# Nanobody variants against an SHSP domain-containing protein

The target was an SHSP domain-containing protein from Methanosarcinaceae, possibly a single domain of it: MYHDDKHERLTIEVELPDVMDEHITLIMHENSFYIKAFSETVEYMGSYFLDGPVDPEKTVAVNNNGMLTITVPYKEGFACARFVPID

The starting nanobody, numbered sequentially along its chain: QVQLVETGGGLVQPGGSLRLSCTASGFTINSGSMNWVRQAPGKGLEWLSGIAGSIGIMSYADSVKGRFTISRDNAKNTLYLQMNSLQPDDTAVYFCARSDSSGPVTDPDRYAYWGQGTQVTVSS

The two are predicted to dock like this:
């Protein structure tokens, strides 16, 4: 029986100078995320793969003076190998 | 043809700081993900931090968040790791490594290119 018991978190930081909170869109998936952000001078849109899976329901994101910090735990156990019983 | 060379390791006292450098050749460092990984004596590989993609998305393991800072200088094709508040359990060989993914990659088994490593020893 195999068990993945790591509950470590992934912290991701993105520099978004002069971008206000209401102008940031963050969409998290188990193995990817999407950011759209804009200000008067810049516009950014990007999608990125994660070698997760992470738990999107437990994501926390804070914008602090133009640094977007995303913290998300890895999803426990769901991608783990399983013994399949033979009947 | 692809080469990664780490420098900046050495002996430092507890509480001290070091800055590691990794100079890349044969590719541009902002075209994929660049990562720092360490291996302590008798231990497996531990991913520490990465920087990925053209905008430089940074990522950190919980064990180093707040003490270590990743950065890069795209003009010099060089990756950096600033390590502060070092303790004896930070003693390890530190490697830089690359994946072709434009997003964070935290599993060292997915890295295609590795440097030879630089020793960091934290001891009084």
């Amino acid at each position: 029986m195999y068990h993945d018991d790591k509950h470590e978190r992934l912290t991701i930081e993105v520099e978004l100078p002069d971008v206000m909170d209401e102008h940031i869109t963050l969409i998290m998936h188990e193995n990817s995320f999407y950011i759209k952000a804009f200000s008067e001078t810049v516009e950014y849109m990007g999608s990125y793969f994660l070698d997760g899976p992470v738990d999107p329901e437990k994501t926390v994101a804070v914008n602090n003076n133009g640094m977007l910090t995303i913290t998300v735990p890895y999803k426990e156990g769901f991608a783990c190998a399983r013994f399949v019983p033979i009947d | 043809q692809v080469q990664l060379v780490e420098t900046g390791g050495g002996l430092v006292q507890p509480g001290g700081s070091l800055r590691l450098s990794c100079t890349a050749s044969g590719f541009t460092i902002n075209s994929g993900s660049m990562n720092w990984v360490r291996q302590a004596p008798g231990k497996g590989l531990e991913w520490l931090s990465g920087i990925a993609g053209s905008i430089g998305i940074m990522s950190y393991a919980d064990s180093v968040k707040g003490r270590f800072t990743i950065s890069r200088d795209n003009a010099k094709n060089t990756l950096y790791l600033q390590m502060n508040s070092l303790q004896p359990d930070d003693t390890a060989v530190y490697f830089c490594a690359r994946s072709d993914s434009s997003g964070p990659v935290t599993d060292p088994d997915r890295y295609a290119y590795w440097g030879q490593g630089t020793q960091v020893t934290v001891s009084s």

All structures and changes in binding described here came from computation, not experiment.

## CDR3 and the target's Tyr48 to Asp51 stretch

The first step was Ser101Tyr, in the binder's CDR3, and it ranked about the same as the start. The serine had no steady partner, while the tyrosine lay against the target's Phe49. That aromatic contact brought no clear benefit here, so the starting design was kept.

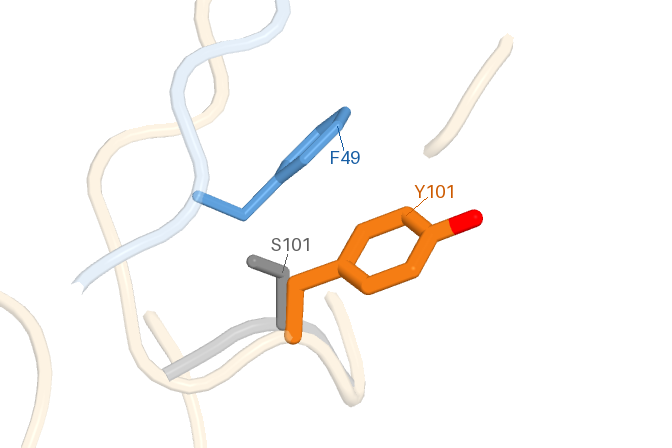
Ser101Tyr beside target Phe49, with the old side chain in gray, the new one in orange and the target in blue. Here and below, any dashes link polar atoms that lie close in one sampled model; some don't hold up in repeat predictions, and the text doesn't count them.

Next door, Ser102Arg made predicted binding far weaker. The serine had only grazed the target's Tyr48, and the arginine variant could not be placed with confidence. A long, charged side chain probably suited this aromatic surface poorly.

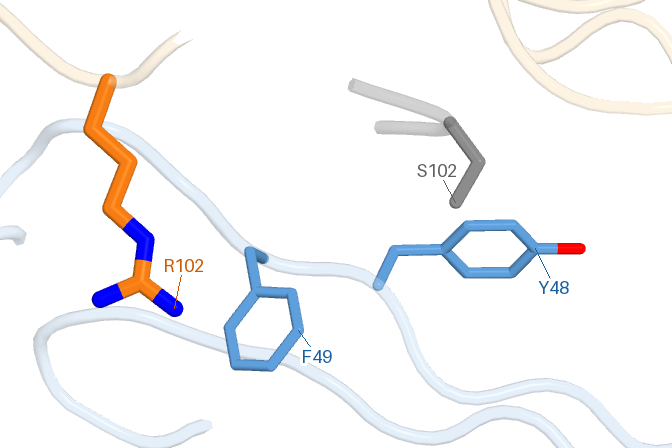
Ser102Arg laid onto the earlier pose, with target Tyr48 and Phe49.

Further along CDR3, the charge reversal Arg110Glu was predicted to destabilize the complex. Arginine had rested against the target's Asp51, whereas glutamate found no lasting contact. Repulsion between the two carboxylates was a likely reason.

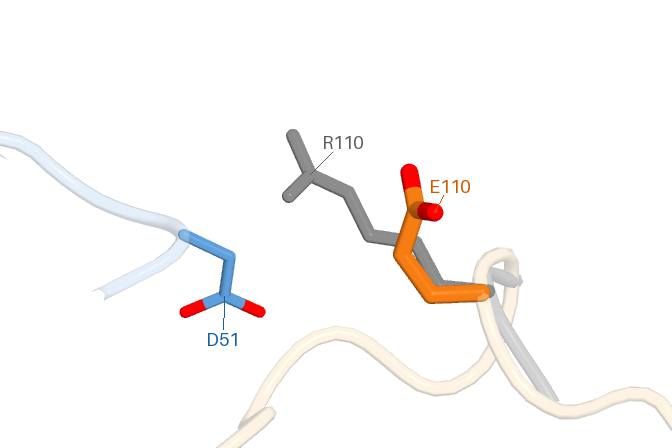
Arg110Glu near target Asp51.

## The CDR2 strand and the patch around target Phe33

Met58Leu in CDR2, combined with Ser101Pro and Tyr111Leu in CDR3, ranked far worse than the start. The binder's Met58 had paired its backbone with the target's Glu13 and touched both that residue and Met67, while the other two positions had no steady contacts. No reliable pose emerged, and the damage could not be assigned to any one mutation.

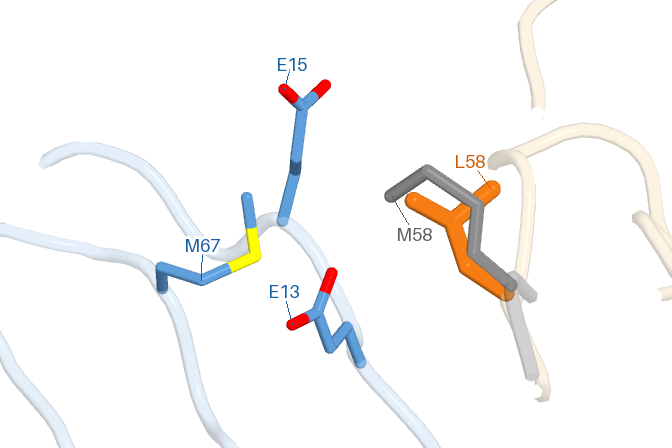
Met58Leu with target Glu13, Glu15 and Met67.

With Ser102Ile, predicted binding was stronger, and this became the best design so far. Where serine had hardly reached the target, isoleucine settled against its Phe33, Tyr48 and Leu50 and formed backbone hydrogen bonds with Phe49 and Asp51. The pose shifted, moving the binder's Pro104 off target Phe33 and Leu50 and onto Tyr74, and bringing binder Ser101 against target Phe49. Covering the hydrophobic patch with a nonpolar side chain plausibly explained the gain.

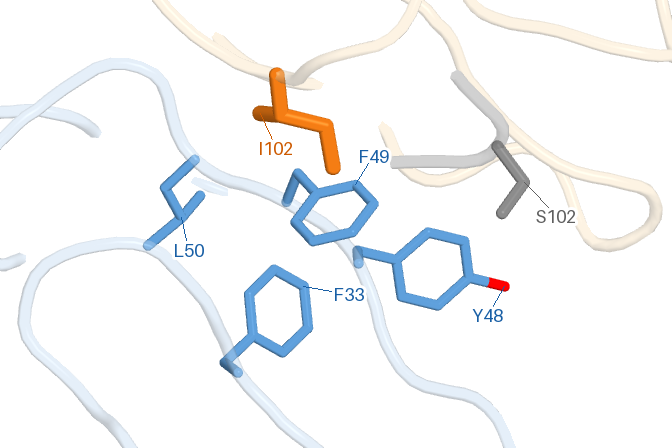
Ser102Ile with target Phe33, Tyr48, Phe49 and Leu50, the old binder laid onto the new pose.

Ser101Tyr was then tried on the Ile102 design, where it ranked better and was carried forward. Serine now touched the target's Phe49 and Leu50, and tyrosine kept both while extending to Asp51. The same mutation had been neutral earlier, which suggested that the shifted loop had given the ring more surface to cover.

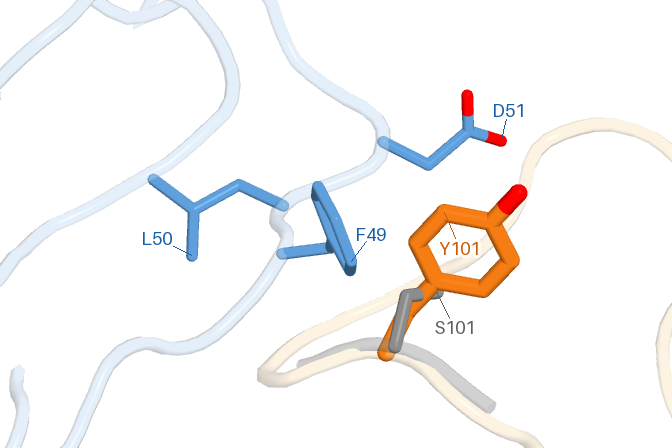
Ser101Tyr with target Phe49, Leu50 and Asp51.

## The middle of CDR3 and its neighbors

Val105Lys was predicted to destabilize the complex greatly. Both side chains lay against the target's Asp51, but lysine formed no salt bridge with it, and the binder's Thr106 lost its hydrogen bonds to that aspartate. The added positive charge apparently did not make up for disturbing those bonds.

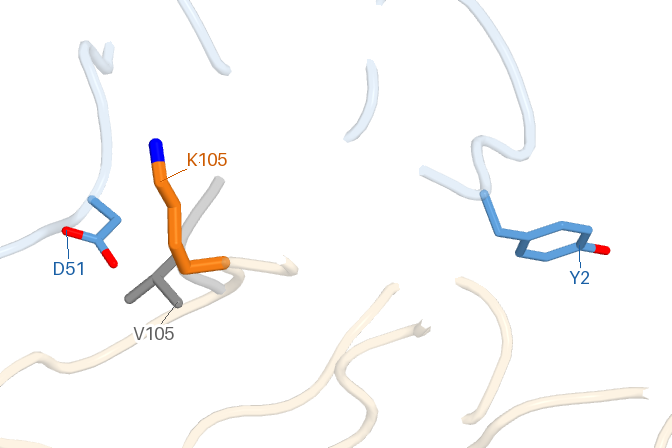
Val105Lys with target Tyr2 and Asp51.

Gly103Gln ranked far below the best design so far. The glycine had just brushed the target's Leu10, and the glutamine variant had no trustworthy pose. The loop may have needed glycine's small size, or backbone angles that other residues rarely adopt.

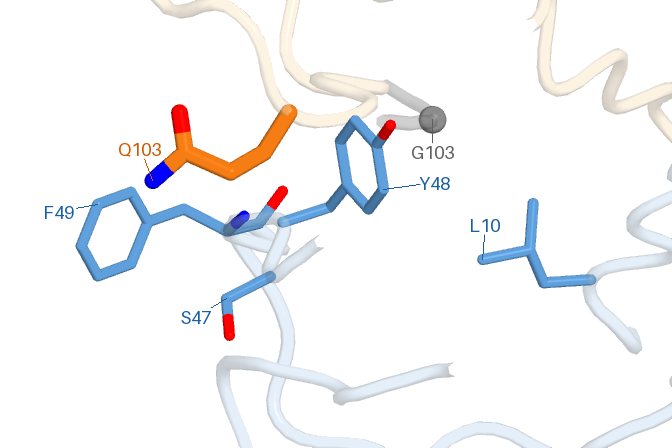
Gly103Gln laid onto the earlier pose, with target Leu10, Ser47, Tyr48 and Phe49.

Together, Tyr101Asp, Ile102Leu and Pro104Leu left predicted binding much weaker. In a shifted pose, Asp101 lost the tyrosine's contacts. Leu102 kept target Tyr48 and the backbone bond to Phe49 but gave up Ile12, Phe33 and Leu50. Leu104 took over part of that surface, yet the salt bridges from binder Asp62 to target Arg9 and from binder Arg110 to target Asp51 disappeared. The new packing seemed a poor exchange for what was lost.

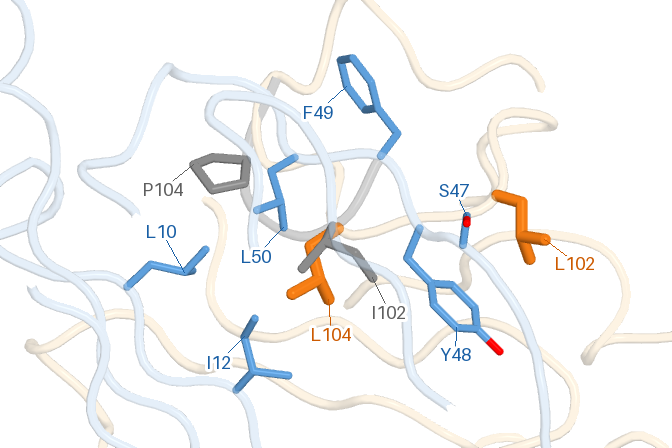
Ile102Leu and Pro104Leu with target Leu10, Ile12, Ser47, Tyr48, Phe49 and Leu50, the old binder laid onto the new pose.

Tyr101Phe left predicted binding essentially unchanged, so tyrosine stayed. Phenylalanine covered the same target residues, Phe49, Leu50 and Asp51, implying that the ring mattered more than the hydroxyl.

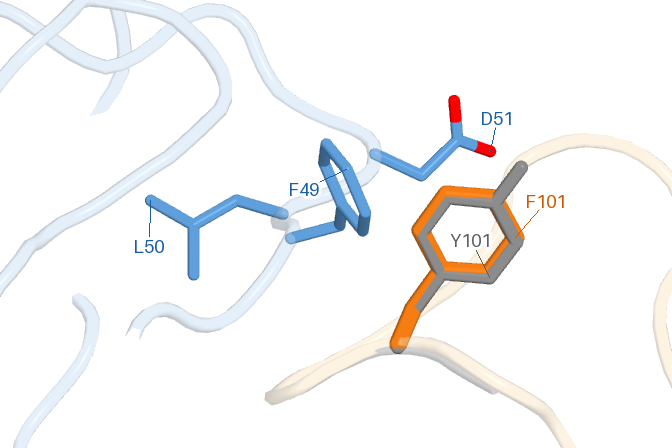
Tyr101Phe with target Phe49, Leu50 and Asp51.

## CDR2 and CDR3 around target Ile12

A step combining Ser59Asp in CDR2 with Ile102Glu and Tyr111Leu ranked far worse. No dependable pose was found. Binder Ser59 had skimmed the target's Leu10, Thr11 and Ile12, while binder Tyr111 had no steady partner. Putting a carboxylate where Ile102 had met the hydrophobic patch was a plausible cause, though it was not tested alone.

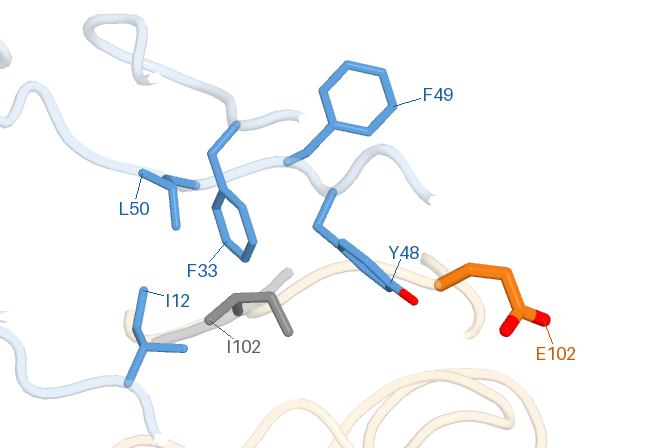
Ile102Glu laid onto the earlier pose, with target Ile12, Phe33, Tyr48, Phe49 and Leu50.

Ile57Val in CDR2, with Pro104Leu and Tyr111His, was predicted to destabilize the complex severely. Valine retained isoleucine's contacts with target Val14, Phe33 and Tyr48, and His111 stayed unengaged. Leu104 traded the proline's contact with target Tyr74 for Ile12, Leu50 and a backbone bond to Phe49. As the pose shifted, the framework lost several holds: Trp47 on target Leu10, Asp62 on target Arg9, and the backbone bond from Tyr60 to target Thr11. Those losses may have outweighed the new contacts.

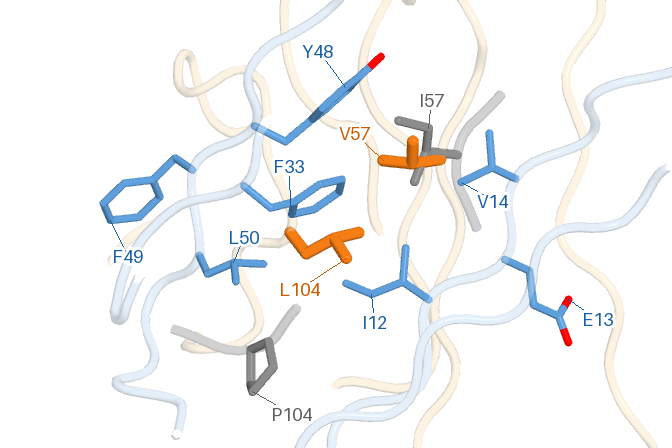
Ile57Val and Pro104Leu with target Ile12, Glu13, Val14, Phe33, Tyr48, Phe49 and Leu50.

## CDR3 around target Phe49 and Asp51

The combination of Tyr101Ser, Pro104Thr and Arg110Glu gave far weaker predicted binding. Ser101 and Glu110 made no steady contacts, so both the ring packing and the salt bridge to target Asp51 were gone. In the altered pose Thr104 touched target Leu10 and bonded to the backbone of Phe49 and Asp51, but the binder's Ile102 left much of its hydrophobic patch.

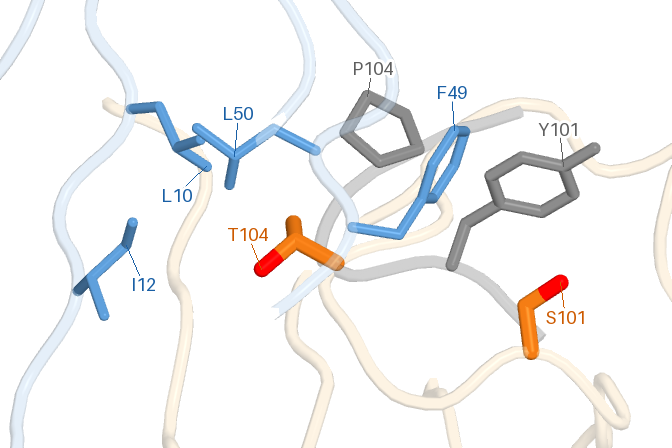
Pro104Thr and Tyr101Ser with target Leu10, Ile12, Phe49 and Leu50, the old binder laid onto the new pose.

At the same positions, Tyr101Gly, Pro104Ser and Arg110Ala also ranked much worse. They removed the ring on target Phe49, the proline on target Tyr74 and the charge paired with target Asp51. A more flexible loop may have added to the cost, but the pose was too uncertain to interpret.

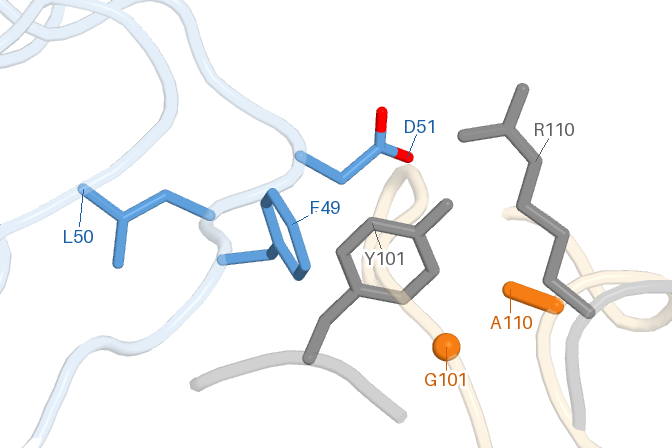
Tyr101Gly and Arg110Ala laid onto the earlier pose, with target Phe49, Leu50 and Asp51.

Arg110Tyr alone ranked level with the best design so far and was not adopted. Tyrosine replaced the salt bridge with packing against the target's Phe49 and Asp51, while the binder's Pro104 gained hydrophobic contacts and its Tyr101 and Ile102 lost some. These changes seemed to cancel, so a positive charge at this position was not essential in this background.

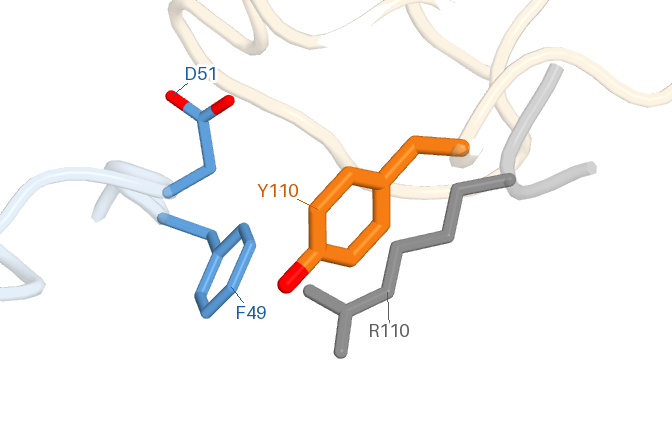
Arg110Tyr with target Phe49 and Asp51.

With Ser54Lys in CDR2, Ile102Leu and Arg110Asn, predicted binding was weaker. Binder position 54 had no steady contact before or after. Leu102 again covered less of the patch than isoleucine, with Pro104 filling in, and Asn110 offered target Asp51 a hydrogen bond in place of the salt bridge. Either CDR3 mutation could have contributed.

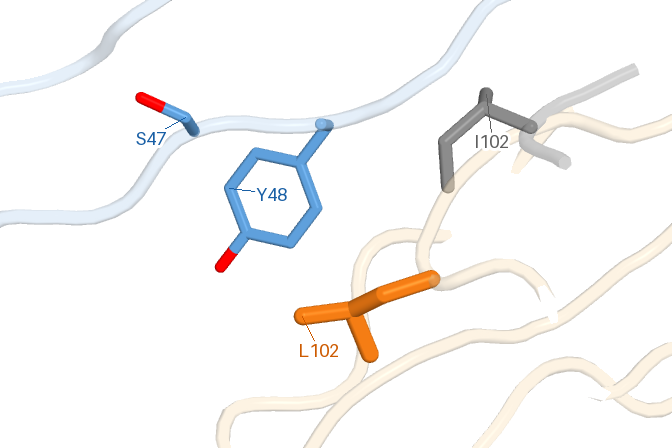
Ile102Leu with target Ser47 and Tyr48, the old binder laid onto the new pose.

Ser99Ala, Ile102Ser and Ala112Asp, all in CDR3, were together predicted to stabilize the complex, and all three were carried forward. Positions 99 and 112 had no steady target contact in either form, and the restored Ser102 only grazed target Tyr48. The pose shifted, however: binder Pro104 moved from target Tyr74 onto Phe33, binder Tyr101 hydrogen-bonded to the backbone of target Phe49, and binder Asp62 gained a backbone bond with target Arg9. The mutations near the loop's ends may have favored a shape in which proline covered the patch in isoleucine's place, but none was isolated.

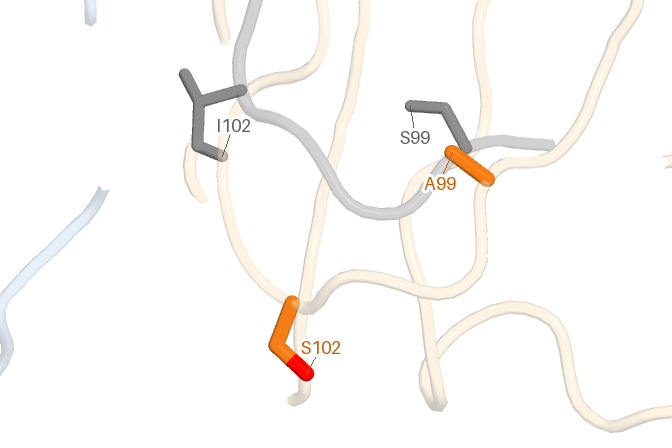
Ile102Ser and Ser99Ala, the old binder laid onto the new pose, with no target residue close enough to draw.

On that design, Arg110Lys ranked far worse despite keeping the charge. Arginine had both packed against target Asp51 and formed a salt bridge with it. Lysine lay on target Phe49 instead, and the binder's Tyr101 lost its hydrogen bond to that residue's backbone. The reach and flat shape of arginine's guanidinium group probably mattered more than charge alone.

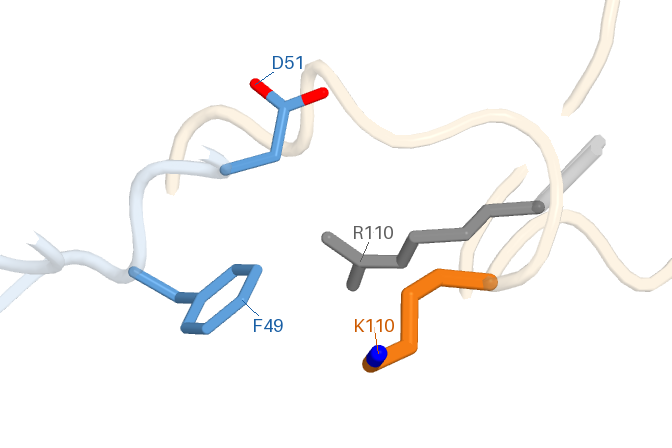
Arg110Lys with target Phe49 and Asp51.

Val105Thr weakened predicted binding sharply. Both residues made only glancing contact with target Asp51, so the local contacts did not explain the drop. Elsewhere some contacts were gained, but binder Asp62 lost its backbone bond to target Arg9 and binder Pro104 left target Tyr48.

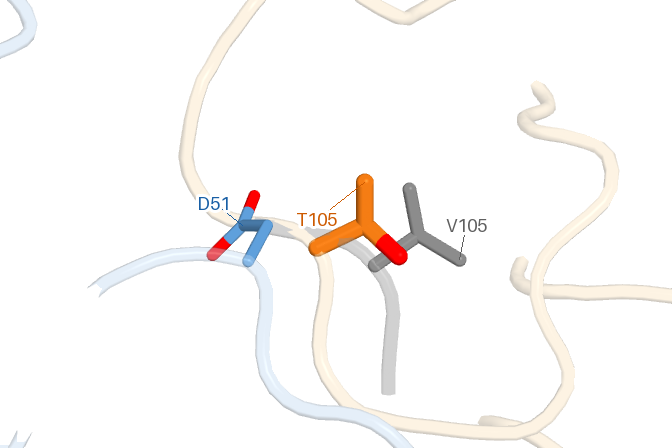
Val105Thr near target Asp51.

## The whole interface

The best design overall differed from the start by Ser99Ala, Ser101Tyr and Ala112Asp. It ranked far better than the start and had a confidently predicted interface.

Its sequence: QVQLVETGGGLVQPGGSLRLSCTASGFTINSGSMNWVRQAPGKGLEWLSGIAGSIGIMSYADSVKGRFTISRDNAKNTLYLQMNSLQPDDTAVYFCARADYSGPVTDPDRYDYWGQGTQVTVSS

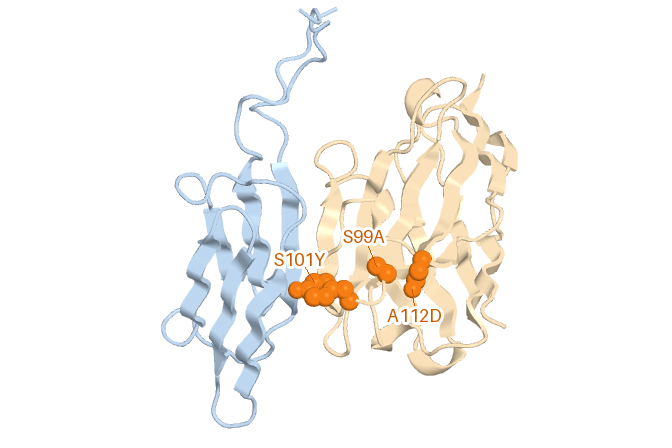
The final complex, with the target in pale blue, the binder in pale orange and the side chains that differ from the start as orange spheres.

The predictions favored a binder that held two parts of this target. Along the target's Arg9 to Val14 strand, binder Met58, Tyr60 and Asp62 supplied backbone pairing. Salt bridges joined binder Asp62 to target Arg9 and binder Lys65 to target Glu13, while the binder's hydrophobic Trp47, Ile55 and Ile57 covered target Leu10, Tyr44, Val14 and Tyr48. Most of these positions were never varied alone.

In CDR3, the predictions favored an aromatic ring at 101 against target Phe49, given a suitable loop pose, and a nonpolar residue on target Phe33, Tyr48 and Leu50, either Ile102 or, in the best design, Pro104. Target Asp51 was held by backbone hydrogen bonds from binder Thr106 and Asp107 and by Arg110, for which only tyrosine was a level substitute among those tried. The predictions also favored keeping Gly103 and Val105 despite their sparse contacts. They argued against charge at 102, lysine or threonine at 105, and glutamate or lysine at 110. Every variant that replaced Pro104 ranked far worse too, although each carried other mutations.